# Mutating a minibinder against a Peptoniphilus VOC domain-containing protein

The starting design was an 86-residue minibinder that lay against its target by pairing β-strands with it. The target was a VOC domain-containing protein from Peptoniphilus, and the sequence used may be a single domain of that protein. All structures and binding effects described here were predicted by computation, and none was measured.

Target sequence: MTPLTMTLGVEDVQSALYFYGDLFPVEINERQEKEGEILSARLTLFHIPFELVRDPRGPLADNGGITFTVEVEEDHLETLYDDALERDALPLLEPCFSGDGTLKTALFLDPFGFKWALTATVRC

Starting binder sequence: SVLNPPPIVVFWPAEGGRLTITIRVRTADGDEIESFEVVLVGNESYVWQPTVSEEDAGKSFIAILDFEAEDEDGEVKRLTMTIDFN

Computed backbone of the complex, before any changes:
């Protein structure tokens, strides 16, 4: 029995590797290929280990039921958000400040159906 | 009957550093069911099998997994994963 890692199902593994590799700290550790198609890949996202698997029918859970939250530097949040949208992410919440002004937040839906919340602590 | 998600396996493939995982499970109404922490070092793994009691069957749940990864140079990265399931 192959142990399950933190497994994320995506329709196209290679596209997901490009998207996450362009936006985030990613290291690709291994890949499984068949006839030139990547069926699965083990990687780290922010040093956390994950596995991407090709799944045209939907994954472990509804991808829309999974949200990743990551803290970033305030002065990089808008650039990262814009870069994601340039790579076909859909906006869910444009960068905005919390009511008390202490946090900056943005939210997007990536092309594979996962939600990403970018957060930053605002320096006064 | 209760629908259980498949087990989640987390593996720390580095000899140095550590991965700290804080897992919190609550109902969609906010009632905490489970809360605990696991620390993985040196190629350790952890298998988490989410379970719910029969009294909570049919409810919606939220699992919040807070990851803190420290590499061998002491650099820390954080990521939170929130999973909705029932």
């Amino acid at each position: 029995m192959t142990p399950l890692t933190m497994t994320l199902g995506v329709e196209d593994v290679q596209s997901a590797l490009y998207f996450y590799g362009d936006l985030f700290p990613v290291e690709i550790n291994e890949r499984q290929e068949k006839e030139g198609e990547i069926l699965s890949a083990r990687l780290t996202l922010f040093h956390i280990p994950f596995e991407l698997v090709r799944d045209p029918r939907g994954p472990l859970a509804d991808n829309g039921g999974i949200t990743f939250t990551v803290e970033v530097e305030e002065d990089h949040l808008e650039t990262l958000y814009d870069d994601a949208l340039e790579r076909d992410a859909l906006p869910l919440l444009e960068p905005c400040f919390s009511g008390d002004g202490t946090l900056k937040t943005a939210l997007f839906l990536d092309p594979f159906g996962f939600k990403w919340a970018l957060t930053a602590t605002v320096r006064c | 009957s209760v629908l259980n998600p498949p087990p989640i396996v987390v593996f720390w493939p580095a000899e140095g550093g550590r991965l700290t995982i804080t897992i919190r499970v609550r109902t969609a109404d906010g009632d905490e069911i489970e809360s605990f922490e696991v620390v993985l070092v040196g190629n350790e793994s952890y298998v988490w099998q989410p379970t719910v009691s029969e009294e909570d069957a049919g409810k919606s749940f939220i699992a919040i997994l807070d990851f803190e990864a420290e590499d061998e140079d002491g650099e820390v990265k954080r990521l939170t994963m929130t999973i909705d399931f029932n």

Strands 1 and 6 of the binder formed backbone hydrogen bonds with the target. In strand 1, Val9 bonded to target Leu4 and Met6. In strand 6, Thr80, Thr82 and Asp84 bonded to target Thr69, Thr67 and Gly65, respectively.

Between these strands, binder Ile8, Phe67, Leu79 and Met81 covered a hydrophobic patch made of target Met6, Phe46, Ile48, Phe50, Ile66 and Phe68. Binder Pro13, Ala69 and Lys77 lay along the target segment from Phe46 to Pro49.

Each trial mutated the template, meaning the best design up to that point, and was compared with it. Mutations were always in the binder.

## Trial 1: phenylalanine 67 to valine

Changing phenylalanine 67 to valine made the design far less likely to bind, by the model. In strand 5 of the template, Phe67 rested against target Met6 and Ile48. The mutant had no reliable placement on the target, so its contacts could not be read. Valine may have been too small to fill the space left by the ring, and the starting design remained the template.

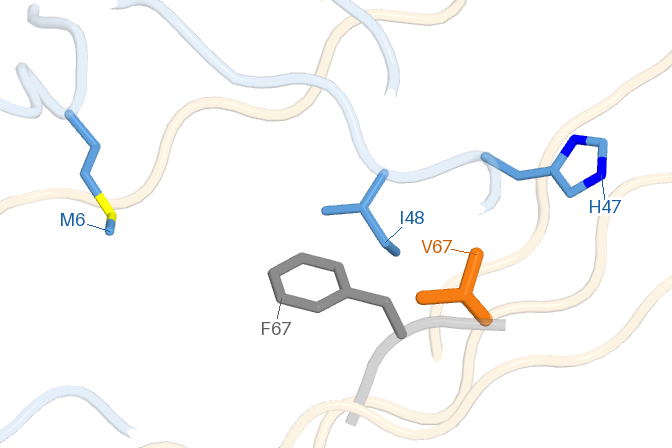
Phenylalanine 67 to valine beside target Met6, His47 and Ile48, with the old side chain in gray, the new one in orange and target residues in blue. Throughout, dashed lines are the polar contacts of just the one model drawn; the text goes by what most predictions agree on, which may be fewer bonds.

## Trial 2: alanine 14 to tyrosine and lysine 77 to tyrosine

With alanine 14 and lysine 77 both changed to tyrosine, predicted affinity rose. Ala14, in a loop, had no consistent contact with the target, and Tyr14 only grazed target Thr44. In strand 6, Tyr77 met target Phe46 and His47, as the lysine had.

A tyrosine ring plausibly offered those aromatic residues a broader, more rigid surface than a lysine chain did. Neither mutation was tested alone, however, so the gain belonged to the pair. Both entered the template.

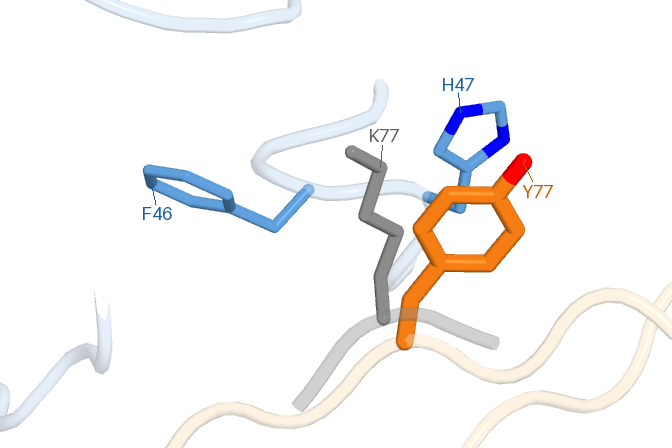
Lysine 77 to tyrosine, with target Phe46 and His47.

## Trial 3: phenylalanine 67 to isoleucine

Mutating phenylalanine 67 to isoleucine left predicted affinity about the same. Ile67 kept the contact with target Ile48 but lost the one with Met6, while binder Asp84 came up against target Gly65. Neither an aromatic ring nor the Met6 contact therefore seemed essential at this position. Isoleucine, slightly larger than valine, may have supplied just enough nonpolar bulk, though valine had been tested on a different template. Phe67 stayed.

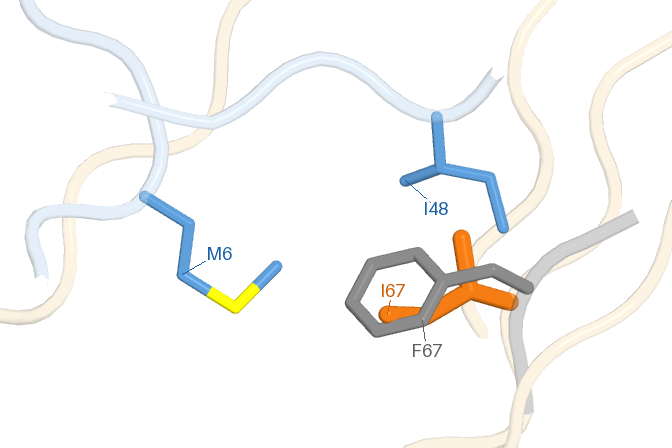
Phenylalanine 67 to isoleucine, with target Met6 and Ile48.

## Trial 4: valine 9 to asparagine

Valine 9 to asparagine brought no clear predicted gain or loss. Val9, in strand 1, lay against target Pro3 and Leu4 and made backbone hydrogen bonds with Leu4 and Met6. Asn9 only brushed target Leu4, Thr5 and Met6, without those bonds. The contacts did not explain why this looser fit cost so little, and the template was unchanged.

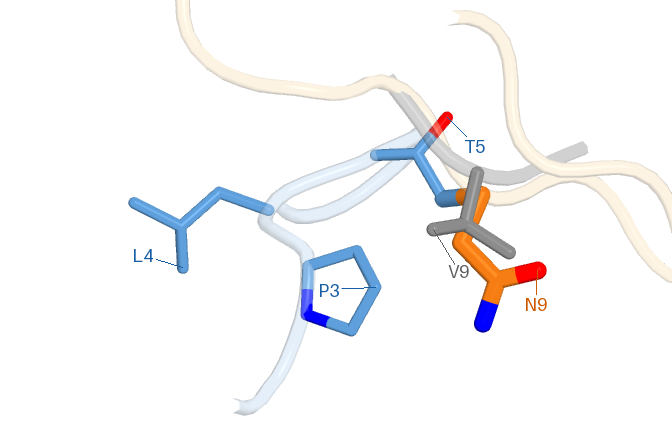
Valine 9 to asparagine, with target Pro3, Leu4 and Thr5.

## Trial 5: tryptophan 12 to leucine

Replacing tryptophan 12 with leucine lowered predicted affinity. In the template, Trp12 reached from strand 1 to target Pro49, whereas Leu12 found no lasting partner on the target. Aromatic faces often sit well against proline rings, and leucine probably lacked the reach and flat surface to substitute. Trp12 was retained.

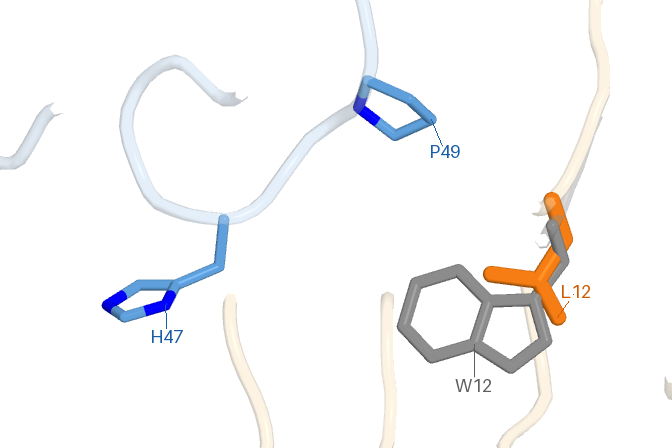
Tryptophan 12 to leucine, with target His47 and Pro49.

## Trial 6: phenylalanine 67 to tyrosine and leucine 79 to glutamine

Together, phenylalanine 67 to tyrosine and leucine 79 to glutamine produced a predicted loss. Tyr67 still met target Met6 and Ile48. Leu79, in strand 6, had nestled among target Ile48, Phe50 and Phe68. Gln79 kept Ile48 and Phe50, traded Phe68 for Val70 and formed a hydrogen bond to the backbone of target Leu45.

Strand 1 also shifted. Binder Val9 lost its side-chain contact with target Leu4 and gained a backbone hydrogen bond to Thr5, while binder Ile8 and Phe11 picked up target Thr5 and Met6, respectively.

Both mutations put polar groups into a hydrophobic patch, where the cost of shedding water may have outweighed the new bonds. The trial could not separate their effects, and neither was kept.

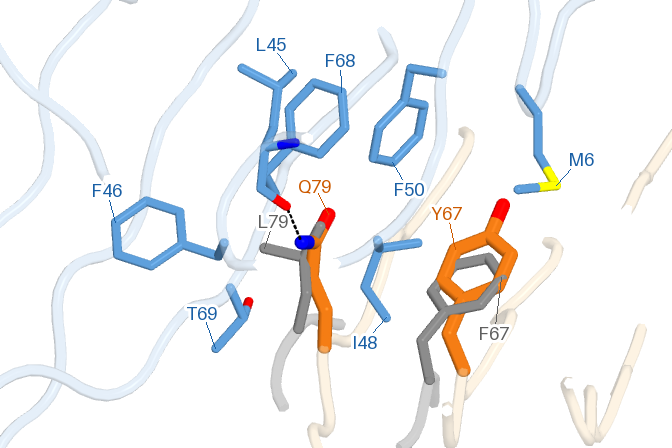
Leucine 79 to glutamine and phenylalanine 67 to tyrosine, with nearby target residues including Met6, Leu45, Ile48, Phe50 and Phe68.

## Trial 7: valine 9 to proline

After valine 9 was changed to proline, predicted affinity was far higher. The side-chain contacts moved from target Pro3 and Leu4 to Leu4 and Thr5. The backbone hydrogen bond with target Met6 survived, and the one with Leu4 disappeared, consistent with proline having no amide hydrogen to donate.

Proline restricts its own backbone and may have held strand 1 in a shape suited to the target's N-terminal segment. The contacts alone did not account for so large an effect. Pro9 joined Tyr14 and Tyr77 in the template.

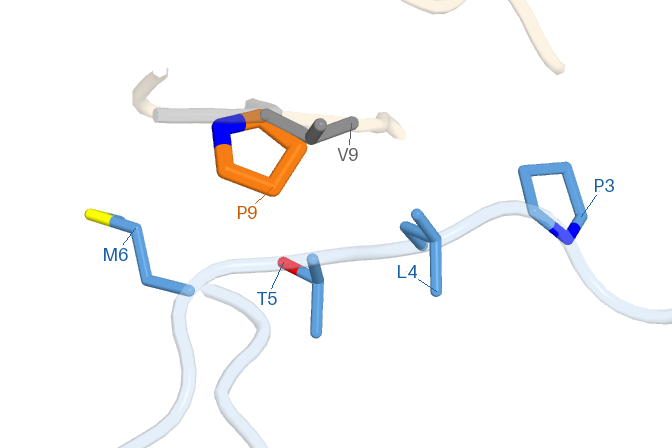
Valine 9 to proline, with target Pro3, Leu4, Thr5 and Met6.

## Trial 8: proline 5 to tyrosine and phenylalanine 11 to glutamine

Predicted affinity held roughly level when proline 5 to tyrosine was combined with phenylalanine 11 to glutamine. Binder position 5, in a loop, made no persistent target contact with either side chain. In strand 1, Phe11 had leaned on target Pro3, while Gln11 met Leu4, Thr5 and Pro49 instead. This part of the interface appeared to tolerate a polar side chain, at least in this combination. Neither mutation was carried forward.

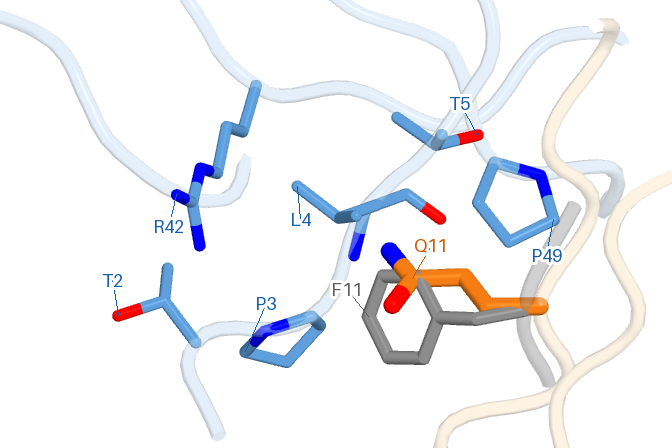
Phenylalanine 11 to glutamine, with nearby target residues including Pro3, Leu4, Thr5 and Pro49.

## Trial 9: isoleucine 8 to valine

Shortening isoleucine 8 to valine left the design about as likely to bind, by the model. Both side chains touched target Met6 from strand 1. Both are also nonpolar and β-branched, so valine probably preserved the strand's shape along with the contact. The template kept Ile8.

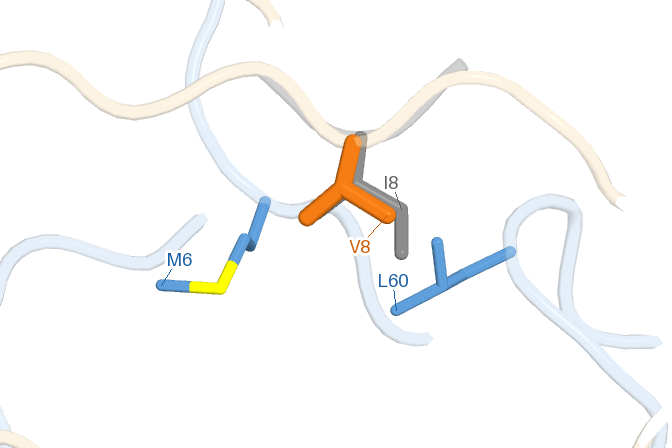
Isoleucine 8 to valine, with target Met6 and Leu60.

## Trial 10: aspartate 71 to serine

Aspartate 71 to serine had little effect on predicted affinity. Asp71 sat in strand 5 next to target His47, and Ser71 did the same. The negative charge seemed to add little beside this histidine, since a small neutral side chain served about as well. The mutation was not adopted.

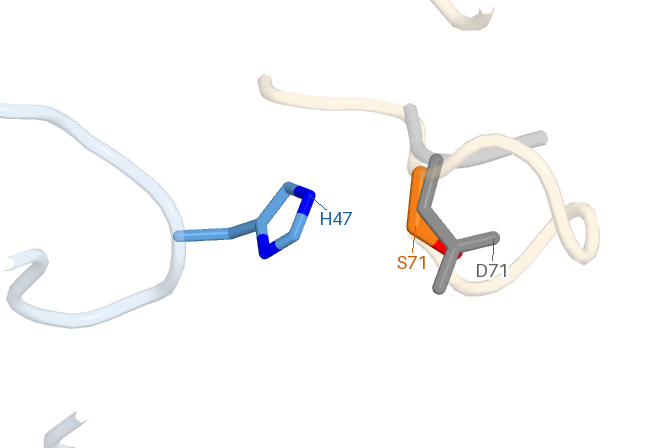
Aspartate 71 to serine, with target His47.

## Trial 11: phenylalanine 67 to tyrosine

Phenylalanine 67 to tyrosine, made alone, caused a large predicted loss. Tyr67 kept target Met6 and Ile48 as neighbors, but the surrounding interface rearranged. Binder Phe11 moved from target Pro3 to Pro49 and Phe50, and binder Trp12 gained Pro49. Binder Ala69 lost target His47, and binder Tyr77 lost Phe46.

The only chemical difference was a hydroxyl group, which may have been hard to accommodate among nonpolar residues. It could also have contributed to the predicted loss in trial 6, although the template had changed since then. Phe67 was kept.

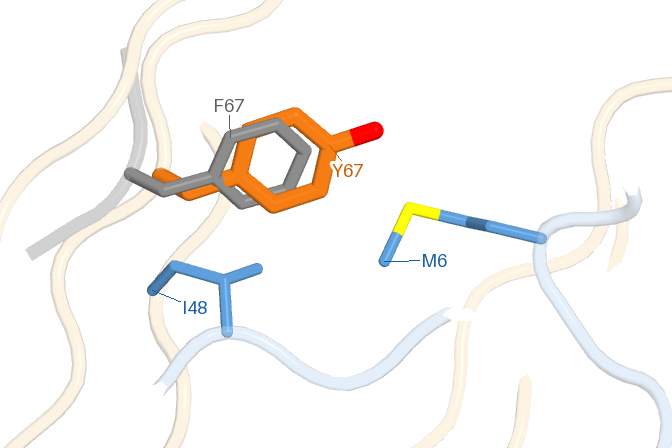
Phenylalanine 67 to tyrosine, with target Met6 and Ile48.

## Trial 12: serine 45 to alanine

With serine 45 mutated to alanine, predicted affinity was essentially unchanged. Ser45, in strand 4, only skimmed target Pro3, and Ala45 made fuller contact with it. A methyl group is a reasonable partner for a proline ring, but the surface involved was probably too small to matter. Ser45 remained in the template.

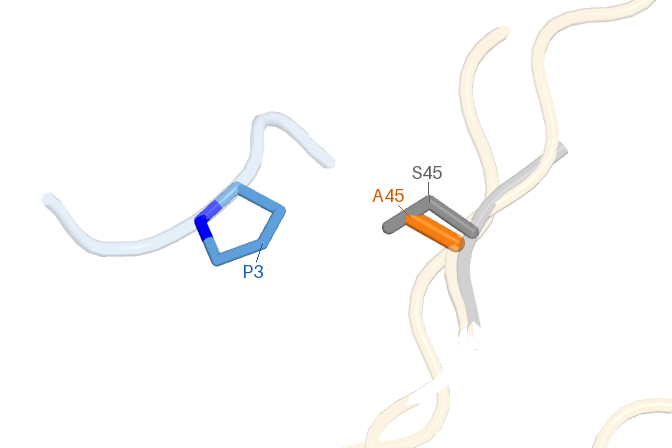
Serine 45 to alanine, with target Pro3.

## Trial 13: isoleucine 23 to valine

Swapping isoleucine 23 for valine made no appreciable difference to predicted affinity. Neither side chain engaged the target from this position in strand 2. The binder's fold presumably absorbed the conservative change, and the template stayed as it was.

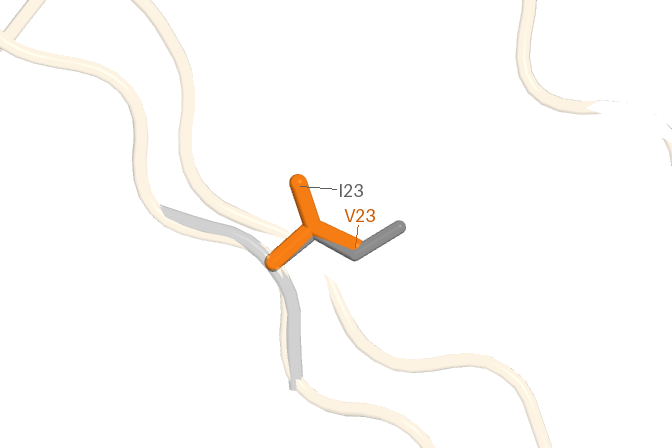
Isoleucine 23 to valine, with no target residue near enough to be drawn.

## Trial 14: proline 9 to leucine and tyrosine 77 to tryptophan

Predicted affinity fell when proline 9 became leucine and tyrosine 77 became tryptophan. Leu9 kept the backbone hydrogen bond with target Met6, but its side chain lay against Pro3 and Leu4, as valine's had, instead of Leu4 and Thr5. Trp77 retained target Phe46 and His47 and also reached Pro25.

Given trial 7, losing the proline was a plausible cause, but the bulkier ring at position 77 could not be ruled out. Both mutations were dropped.

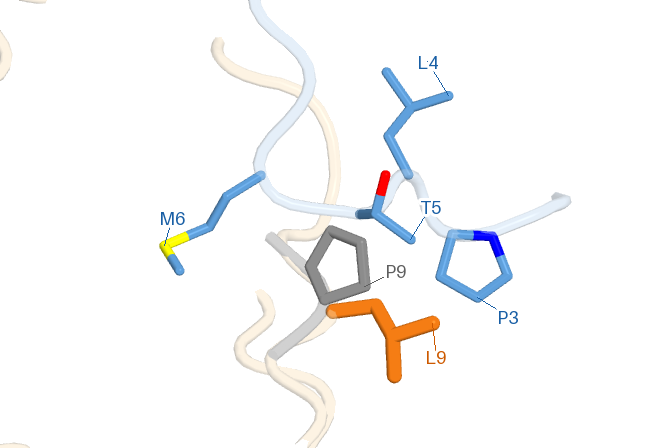
Proline 9 to leucine, with target Pro3, Leu4, Thr5 and Met6.

## Trial 15: phenylalanine 11 to leucine

For phenylalanine 11 to leucine, predicted affinity was similar to the template's. Leu11 maintained the contact with target Pro3 and added Thr5. Read alongside the glutamine in trial 8, this suggested that position 11 did not need an aromatic ring. The template kept Phe11.

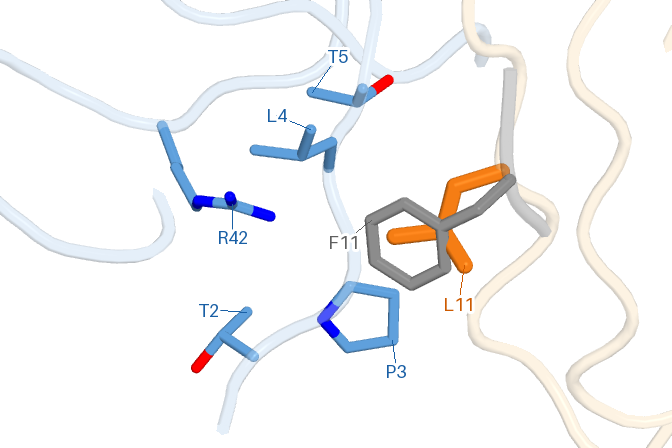
Phenylalanine 11 to leucine, with nearby target residues including Pro3, Leu4 and Thr5.

## Trial 16: phenylalanine 67 to alanine

Cutting phenylalanine 67 back to alanine sent predicted affinity down sharply. Ala67 still touched target Ile48, but both it and binder Ile8 lost target Met6. Elsewhere, binder Phe11 gained target Pro49, and binder Tyr14 met target Thr44 and formed a hydrogen bond with Glu27.

These additions did not compensate. Isoleucine had also lost Met6, without a clear penalty, so the likelier problem was missing nonpolar volume, as with valine. Phe67 stayed in place.

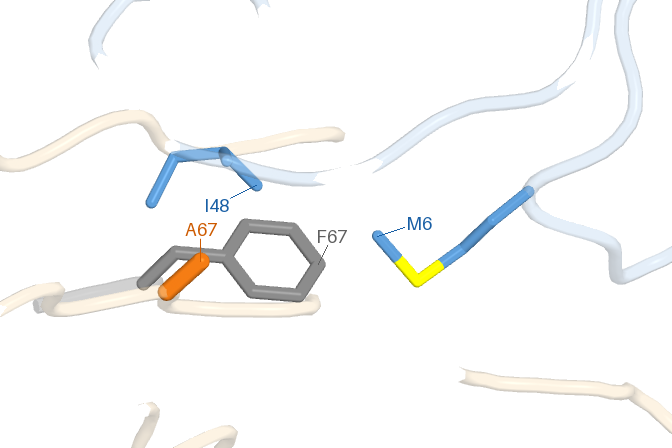
Phenylalanine 67 to alanine, with target Met6 and Ile48.

## Trial 17: proline 9 to methionine and phenylalanine 11 to valine

Pairing proline 9 to methionine with phenylalanine 11 to valine made the design less likely to bind, by the model. Met9 rested against target Pro3 instead of Leu4 and Thr5, and it formed backbone hydrogen bonds with both Leu4 and Met6. Val11 lost target Pro3 and only grazed Pro49, while binder Val10 gained target Met6.

Restoring the bond to Leu4 was not enough to maintain predicted affinity. Removing the proline may again have been costly, but the smaller side chain at position 11 could also have contributed. Neither mutation was kept.

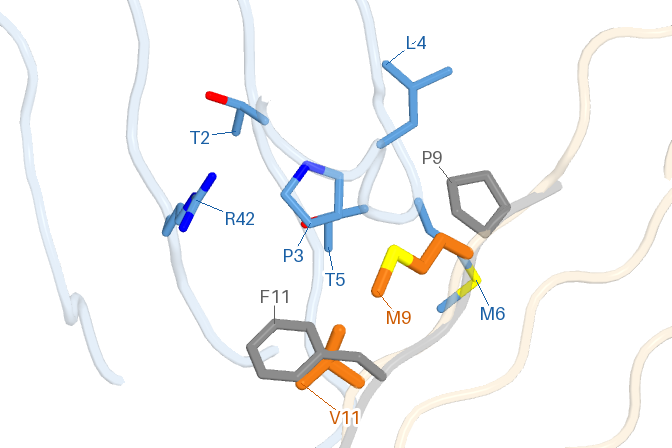
Proline 9 to methionine and phenylalanine 11 to valine, with nearby target residues including Pro3, Leu4, Thr5 and Met6.

## The final design

The best design overall came from trial 7. It differed from the start by valine 9 to proline, alanine 14 to tyrosine and lysine 77 to tyrosine. Its predicted affinity was far higher than the starting design's, and its interface was modelled with confidence. In that complex, binder Trp12 and Tyr14 both lay against target His47, and binder Pro13 met target Pro49.

Final binder sequence: SVLNPPPIPVFWPYEGGRLTITIRVRTADGDEIESFEVVLVGNESYVWQPTVSEEDAGKSFIAILDFEAEDEDGEVYRLTMTIDFN

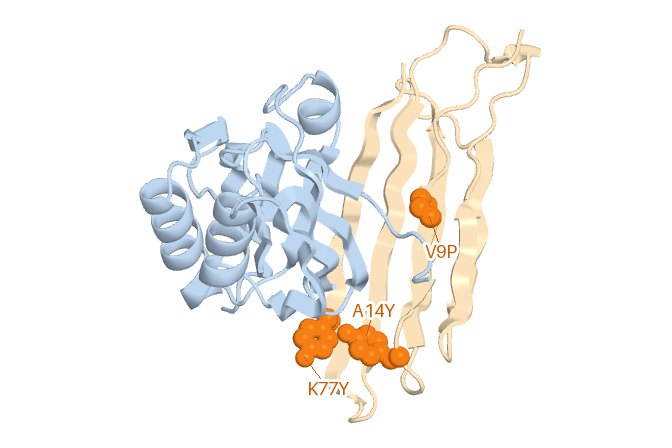
The whole final complex, with the target in pale blue, the binder in pale orange and the side chains that differ from the start as orange spheres.

## What the target wanted from a binder

The predictions favored a hydrophobic center flanked by backbone pairing, with strand 6 running along target Gly65, Thr67 and Thr69 and strand 1 bonded to target Met6. At binder position 9 they strongly favored proline over valine, and both double mutants that removed the proline had lower predicted affinity.

Binder position 67, facing target Met6 and Ile48, called for a large, fully nonpolar side chain. Phenylalanine and isoleucine were comparable, while valine, alanine and tyrosine each brought a large predicted loss. Binder Leu79, Met81 and Ile83 covered more of the same patch, although only Leu79 was varied, and never alone.

Around target Phe46, His47 and Pro49, the predictions favored aromatic side chains: tryptophan over leucine at binder position 12, and tyrosines at 14 and 77 as a pair. Binder positions 8, 11, 23, 45 and 71 each tolerated a modest substitution. The changes to avoid were shrinking position 67 too far, adding polar groups to the hydrophobic center and giving up Pro9 or Trp12, since new contacts elsewhere did not rescue predicted affinity when they appeared.